Q: What is the starting design, and how does it sit on its target?
Target, a bacterial transcriptional regulator: MALTSDFKKTIRDRAQNDKSFRQALLIEAVSELLADNLDVAKSLLRDYINATIAFEPLAKKIHKNSKSLQRMFSKSGNPTAESLFSVISVLQEAEGIKLTVSVAH
Starting antibody Fv: VH: EVQLQQSGAELVKPGASVKISCKASGYTFTSYEMNWVKQSRGKSLEWIGYISTGNGYTNYNQRFKGKATLTVDKSSSTAYIQLNSLTSEDSAVYYCARIRIPGLRGMDYWGQGTSVTVSS VL: DIVMTQTTSSLSASLGDRVTISCRASQDVDDWLNWYQQKPDGTVKLLLYYANKLHSGVPSRFSGSGSGTDYSLTISNLEPEDIATYYCQQVFGSTLTFGGGTKLEIK

Backbone model:
Amino acid sequence: MALTSDFKKTIRDRAQNDKSFRQALLIEAVSELLADNLDVAKSLLRDYINATIAFEPLAKKIHKNSKSLQRMFSKSGNPTAESLFSVISVLQEAEGIKLTVSVAH
Amino acid sequence: EVQLQQSGAELVKPGASVKISCKASGYTFTSYEMNWVKQSRGKSLEWIGYISTGNGYTNYNQRFKGKATLTVDKSSSTAYIQLNSLTSEDSAVYYCARIRIPGLRGMDYWGQGTSVTVSS
Amino acid sequence: DIVMTQTTSSLSASLGDRVTISCRASQDVDDWLNWYQQKPDGTVKLLLYYANKLHSGVPSRFSGSGSGTDYSLTISNLEPEDIATYYCQQVFGSTLTFGGGTKLEIK
């Protein structure tokens, strides 16, 4: 049985292997938070985390229990603002970027 | 006002090539990737590929490698698709559609479509 | 490629009706599924992204639901301008794919 490239190439695979795509995921996750779309933002952040640092090391960096953090970022989870911004801060540092905001009219 | 204006209908002979243009206006051209989509008569939409309008980098659906070539002219905010070695299977409407990077929010504006007819 | 299946190729409904159009993916697409409307003149518009998020300017009578492999578009209170073909699209895989479309006609 031959594996096709379609089954192996997912959002997580792209994030793991493409720095521009990873950065776009972080940018889009913050944009979706500002648009009050927490579920989209969590999906983008989960894909980034699973492709890069993983939840267990991330949880250690922000001094949280790994299972609790995973539950917070699950589809049904509702992370606190503290948890969201702690995660975003670590991911920005790991990616070597600083996100800023500007006004679109 | 965002607009994607495509070039007019093409009637061509088998074996020929055609180049379709998609002129963008009303937005920052380099903030979006340009996608191309094929629709044969009575059939679904089929993704051809995209081109990064900033640096010209392309990604193709494997089924269209060798058939389609995507290019961009930043100075005129125009994207192009060239279709080579045309056969009757290439007769279709071809759409350009922009996607904001990273491409997960969908094709939010489409051109009007360009009909290509390959006559035997 | 991830295959997108819309088993209903056409349906008829009356003005004011509520209709649901189904879309099934050959694998889990993690809600990275979009919906498009193609009018009879060929004009294509984005309706929904991420399964249920309304694109700017789209009327609230359009809604999306589902997860995993099974997704639906619901149109409530059908209006004459809703005569169109509706396509789902996944953006989870590296090759973007569309469903076969569902043509909606008003009786």

A: Every structure and binding effect here is a computed estimate, untested by experiment. Numbering is sequential along each chain. In CDR-H3, VH Ile101 and Pro102 cover a helical patch around target Ala24, while VH Arg105 pairs with target Glu28 and Glu32. VL Trp32, Tyr50 and Lys53 meet the target's Asp39 to Leu44 stretch, and CDR-L3 lies along target Lys9 to Ile11.

Q: How does VH L104Q compare with the starting design?

A: It probably matches it. The leucine rests on target Ile11 and Leu44, whereas glutamine hydrogen-bonds to target Glu28, which VH Arg100 now also touches. The polar gains may just offset the lost hydrophobic contact.

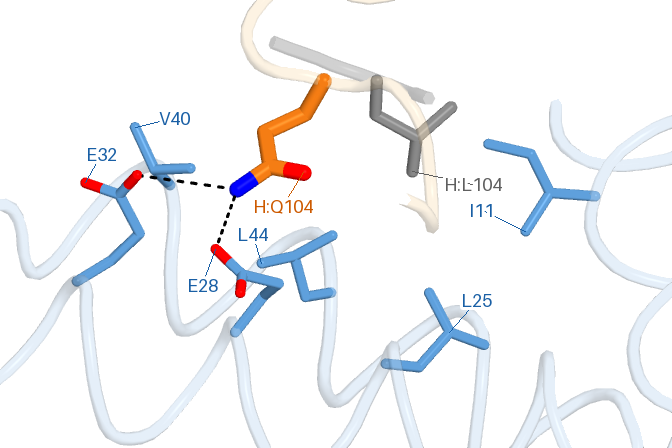
VH L104Q near target Ile11, Glu28 and Leu44, with the old side chain gray, the new one orange and target residues blue. Here and below, any dashes link polar atoms that lie close in one sampled model; some don't hold up in repeat predictions, and the text doesn't count them.

Q: Would VH I101W/VL Y50R make a stronger or weaker binder?

A: Much weaker, by prediction, and the antibody cannot be placed reliably. VH Ile101 had touched target Ala24, and VL Tyr50 had covered target Asp39, Val40 and Ser43. Tryptophan may be too bulky, or arginine a poor substitute for the ring.

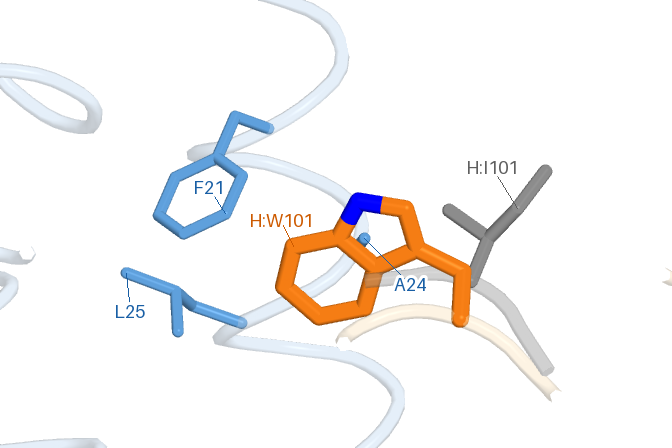
VH I101W laid onto the earlier pose, beside target Phe21, Ala24 and Leu25.

Q: Is VH E33D/VL S94E expected to keep, gain or lose binding?

A: It is likely to gain binding, and becomes the best design so far. In CDR-H1, VH Asp33 forms a salt bridge with target Arg14, where the longer glutamate had no steady partner. VL Glu94 gives up serine's backbone hydrogen bond to target Lys9 and only grazes Asp6 and Thr10, while VL Phe92 gains target Phe7. The bridge is a plausible cause, though neither mutation is tested alone.

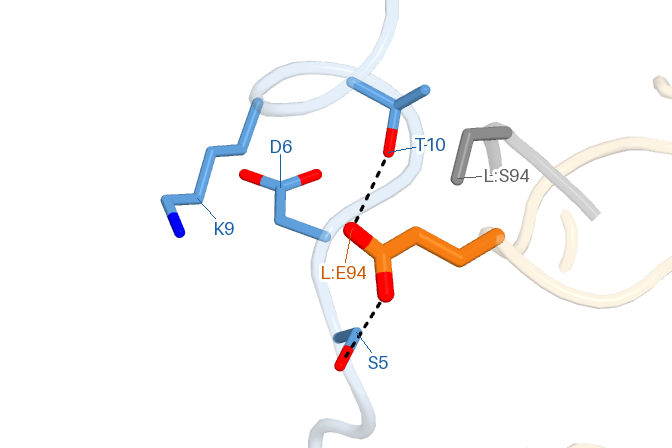
VL S94E near target Asp6, Lys9 and Thr10.

Q: Does VH P102L/L104A enhance binding?

A: No, predicted binding is greatly diminished. VH Leu102 keeps target Phe21, Leu25 and Glu28 but loses Ala24. Position 104, whose leucine now lies against target Glu28, Glu32 and Val40, keeps only Glu28 as alanine. VH Arg105 also loses its bridge to Glu28. The loop may need proline's rigidity, a larger residue at 104, or both.

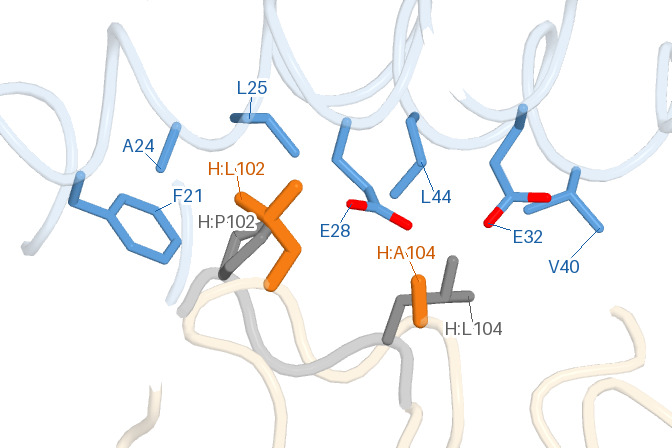
VH P102L/L104A among target Phe21, Ala24, Glu28, Glu32 and Val40.

Q: True or false: VH S52G would outperform the best design so far.

A: False, the two are predicted to tie. Serine and glycine at this CDR-H2 position both merely brush target Arg14, so the hydroxyl seems dispensable.

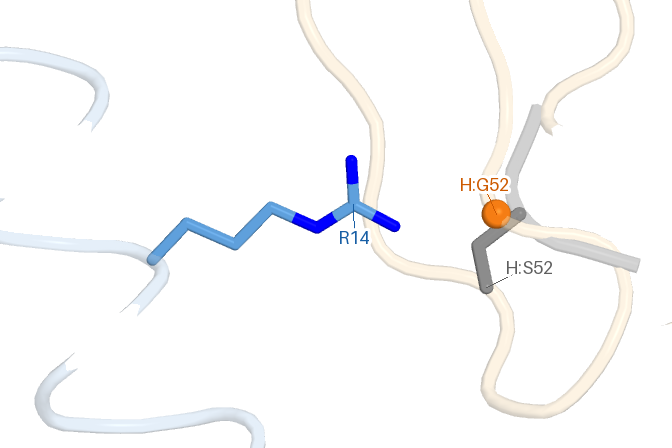
VH S52G beside target Arg14.

Q: How does VL D28L compare with the best design so far?

A: It probably matches it. Neither residue at this CDR-L1 position holds a lasting contact with the target.

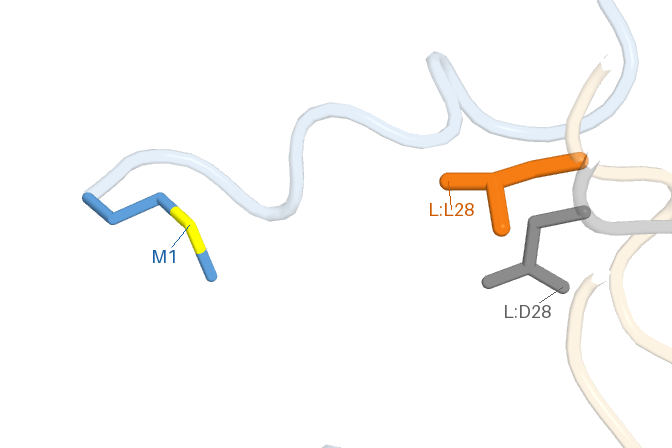
VL D28L with target Met1.

Q: Would VL D31S/Y50G bind more strongly or more weakly?

A: Far more weakly, the predictions say. VL Asp31's salt bridge to target Lys75 disappears, as does VL Tyr50's cover of target Asp39, Val40 and Ser43. The small replacements hold nothing, and VL Trp32 loses target Leu44. Either mutation could be responsible.

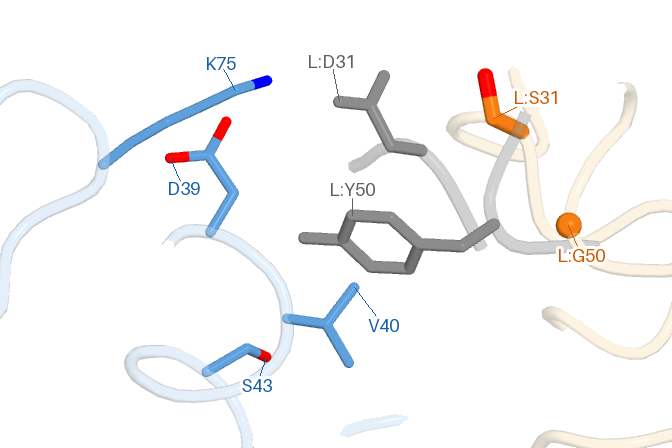
VL D31S/Y50G with target Asp39, Val40, Ser43 and Lys75.

Q: Should VL K53N/G93F keep, gain or lose binding?

A: It is likely to lose a great deal. In CDR-L2, VL Lys53 bridges to target Asp39 and lies against Asn37 and Val40; the shorter, neutral asparagine only hydrogen-bonds to Asn37. VL Phe93 just skims target Lys8, much as glycine skimmed Phe7, and VL Phe92 loses Phe7. Both the missing charge and a disturbed CDR-L3 could contribute.

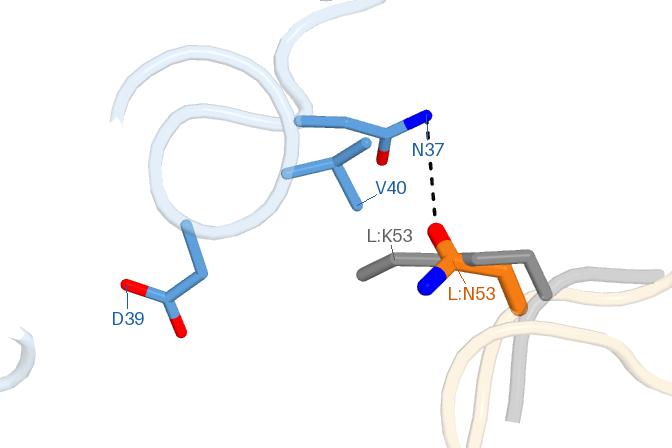
VL K53N near target Asn37, Asp39 and Val40.

Q: Is binding enhanced by VH L104Q on the current design?

A: Yes, it is predicted to be, and the mutation is carried forward. Leucine lay against target Glu28, Glu32 and Val40. Glutamine hydrogen-bonds to both glutamates, keeps Val40 and reaches Leu44. VL Tyr49 gains a hydrogen bond to Glu32, although VL Trp32 loses Leu44. In the first round this mutation tied, but it displaced a leucine with hydrophobic partners. With the leucine now beside two acids, a hydrogen-bond donor seems to offer more.

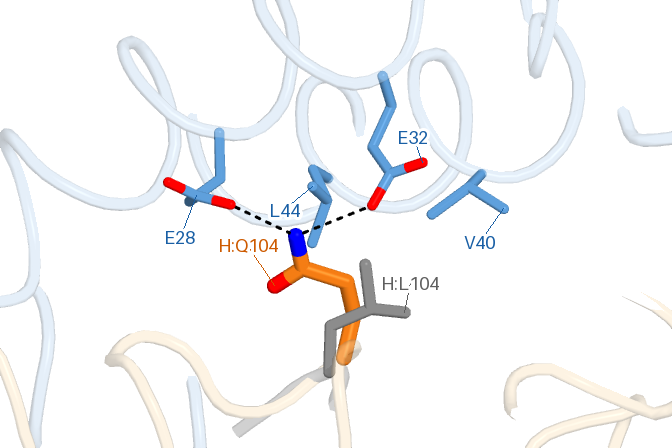
VH L104Q among target Glu28, Glu32, Val40 and Leu44.

Q: True or false: VH I101D/VL D31L would outperform the best design so far.

A: False, it is predicted to fall far short, with no dependable binding arrangement. VH Ile101 had lain on target Ser20, Phe21 and Ala24, and VL Asp31 had paired with target Lys75. Putting charge on a largely nonpolar patch and removing it from a salt bridge could each be costly.

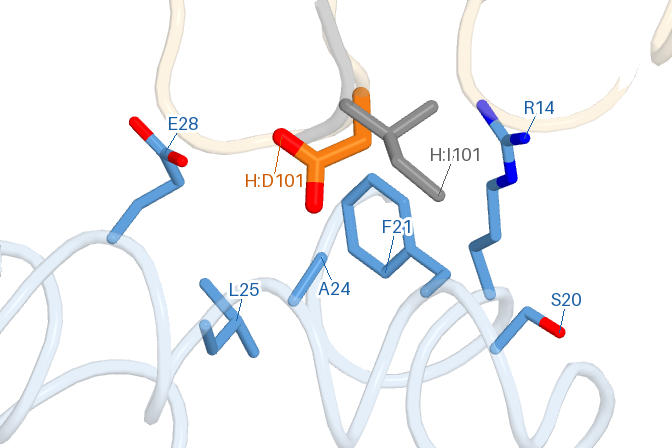
VH I101D laid onto the earlier pose, near target Ser20, Phe21 and Ala24.

Q: How does VL Y49L measure up?

A: It probably underperforms by a wide margin. This framework tyrosine hydrogen-bonds to target Glu32 and Asn37, while leucine, shorter and lacking the hydroxyl, holds neither. VH Gln104 also loses target Glu28 and VH Ile101 loses Ala24, despite a new bridge from VH Arg105 to target Asp47. The tyrosine appears to help position CDR-H3 as well.

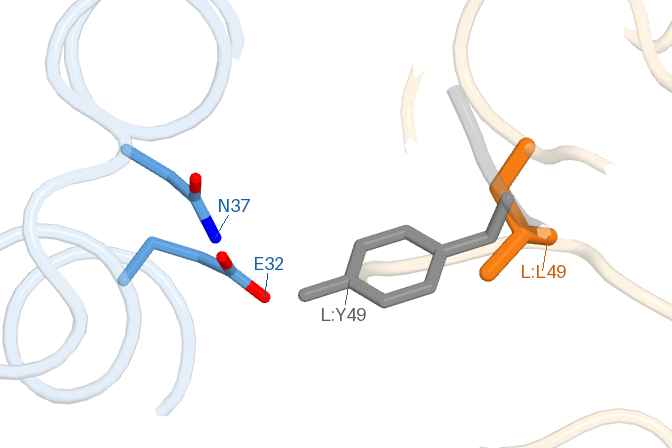
VL Y49L beside target Glu32 and Asn37.

Q: Would VH I101L be stronger or weaker?

A: Neither; predicted binding is comparable. Leucine keeps target Phe21 but drops Ser20 and Ala24, while VL Trp32 regains target Leu44. A similarly sized hydrophobic residue seems sufficient.

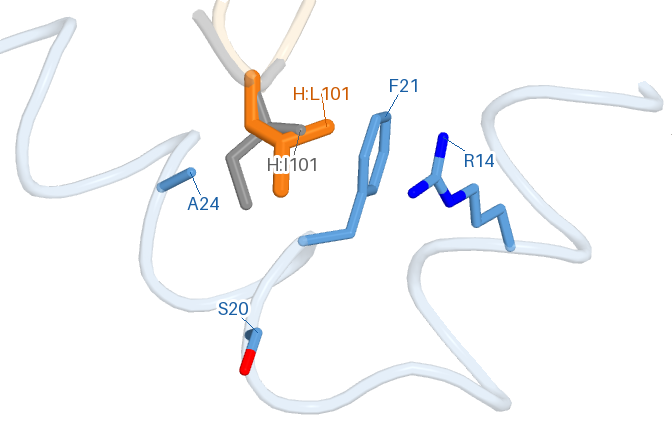
VH I101L near target Ser20, Phe21 and Ala24.

Q: Is VH S52P/VL K53Q expected to keep, gain or lose binding?

A: It is likely to lose heavily, and its placement becomes uncertain. VH Ser52 had only grazed target Arg14 and Asp18, but proline could distort its loop. Glutamine removes the charge that VL Lys53 offered target Asp39. The two effects cannot be separated.

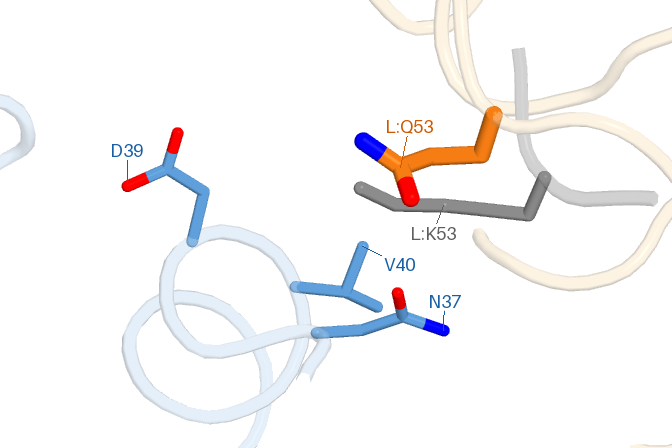
VL K53Q with target Asn37, Asp39 and Val40.

Q: Does VH Q104H/VL E94Q enhance binding?

A: Yes, in the predictions, and both mutations are kept. VH His104 gives up the hydrogen bond to target Glu28, retains the one to Glu32, and lies against both, plus Val40 and Leu44. VL Gln94 settles onto target Thr10, which glutamate hardly reached. VL Trp32 recovers target Leu44, while VH Tyr50 loses its packing against target Arg14. A polar ring may suit this partly acidic, partly hydrophobic site, but either mutation could drive the gain.

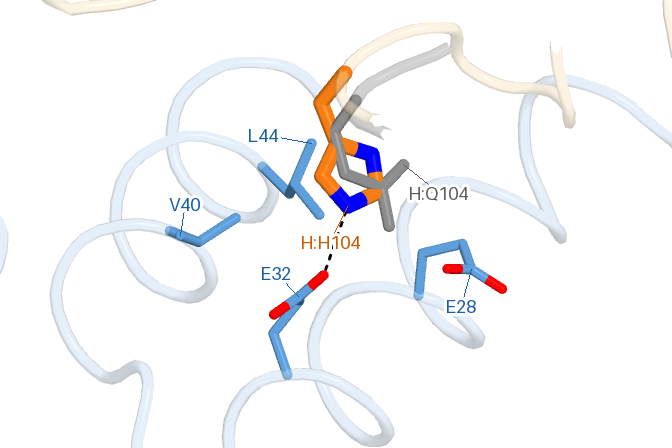
VH Q104H among target Glu28, Glu32, Val40 and Leu44.

Q: True or false: VH D33F/R105S would outperform the best design so far.

A: False, it is expected to underperform badly. VH Phe33 rests against target Arg14 and Phe21 but cannot form aspartate's salt bridge, and VH Ser105 loses arginine's bridges to target Glu28 and Glu32. The antibody shifts, pulling VH Pro102 off target Ala24 and Leu25. New contacts from VH Ile101 and His104 apparently fail to compensate.

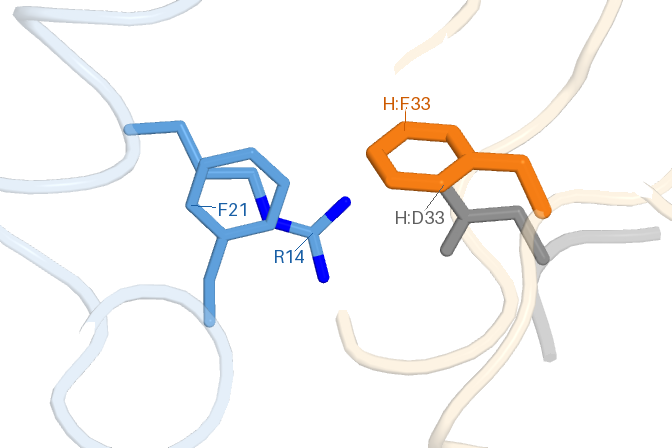
VH D33F beside target Arg14 and Phe21.

Q: How does VL D30Q/F92I compare?

A: It probably matches the best design so far. VL Gln30 loses aspartate's bridges to target Arg46 and Lys75, VL Ile92 keeps target Lys8 but not Phe7, and VL Gln94 leaves target Thr10. The contacts do not explain why this costs so little.

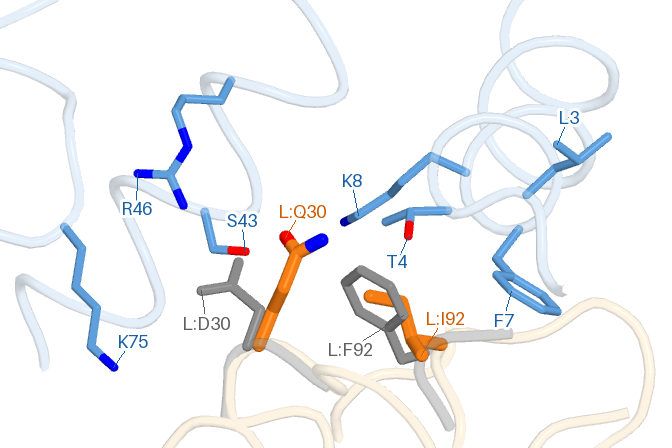
VL D30Q/F92I with target Phe7, Lys8, Arg46 and Lys75.

Q: Would VL K53R give a stronger or weaker binder?

A: Weaker, as modelled. Arginine preserves the bridge to target Asp39 and the contact with Asn37, but loses Val40. VL Trp32 gains packing against target Ser43, while VL Tyr49 loses target Glu32. Charge alone seems insufficient, and the broader guanidinium group may unsettle that tyrosine.

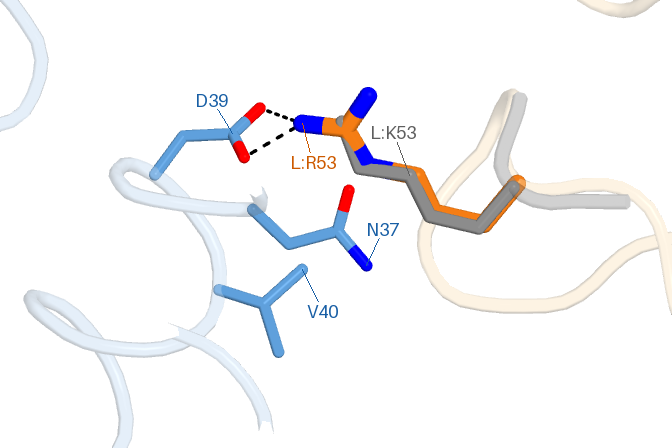
VL K53R near target Asn37, Asp39 and Val40.

Q: Which design is best overall?

A: The one carrying VH E33D/L104H and VL S94Q. It is predicted to bind far better than the start, with a confidently modelled interface.
Its sequence: VH: EVQLQQSGAELVKPGASVKISCKASGYTFTSYDMNWVKQSRGKSLEWIGYISTGNGYTNYNQRFKGKATLTVDKSSSTAYIQLNSLTSEDSAVYYCARIRIPGHRGMDYWGQGTSVTVSS VL: DIVMTQTTSSLSASLGDRVTISCRASQDVDDWLNWYQQKPDGTVKLLLYYANKLHSGVPSRFSGSGSGTDYSLTISNLEPEDIATYYCQQVFGQTLTFGGGTKLEIK

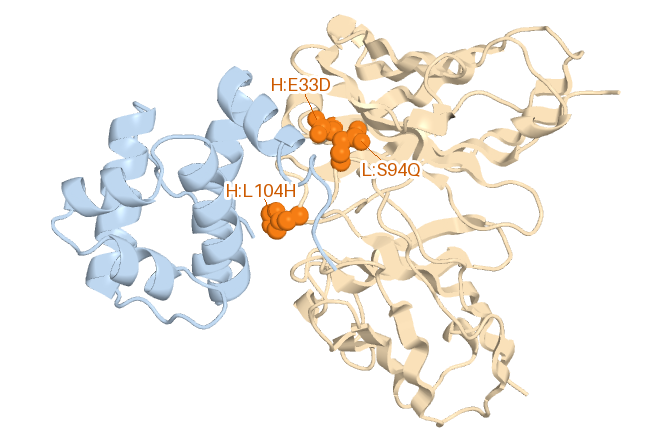
The whole final complex, with the target pale blue, the binder pale orange and side chains that differ from the start as orange spheres.

Q: What does this target want from a binder?

A: The predictions favor nonpolar residues over target Phe21, Ala24 and Leu25: isoleucine or leucine at VH 101, and proline at VH 102. Target Glu28 and Glu32 suit hydrogen-bond donors and positive charge, supplied by VH His104, VH Arg105 and VL Tyr49. Around target Asp39 and Val40, the favored residues are VL Tyr50 and VL Lys53, with lysine preferred to arginine. Target Arg14 and Lys75 pair with aspartates at VH 33 and VL 31, and VL Gln94 rests on target Thr10.

The clearest thing to avoid is losing the tyrosine at VL 49. Bulk or charge at VH 101, a very small residue at VH 104 and removal of the central salt bridges also look unfavorable, though that evidence comes from paired mutations. VL 28, 30 and 92 appear more forgiving, as does glycine at VH 52.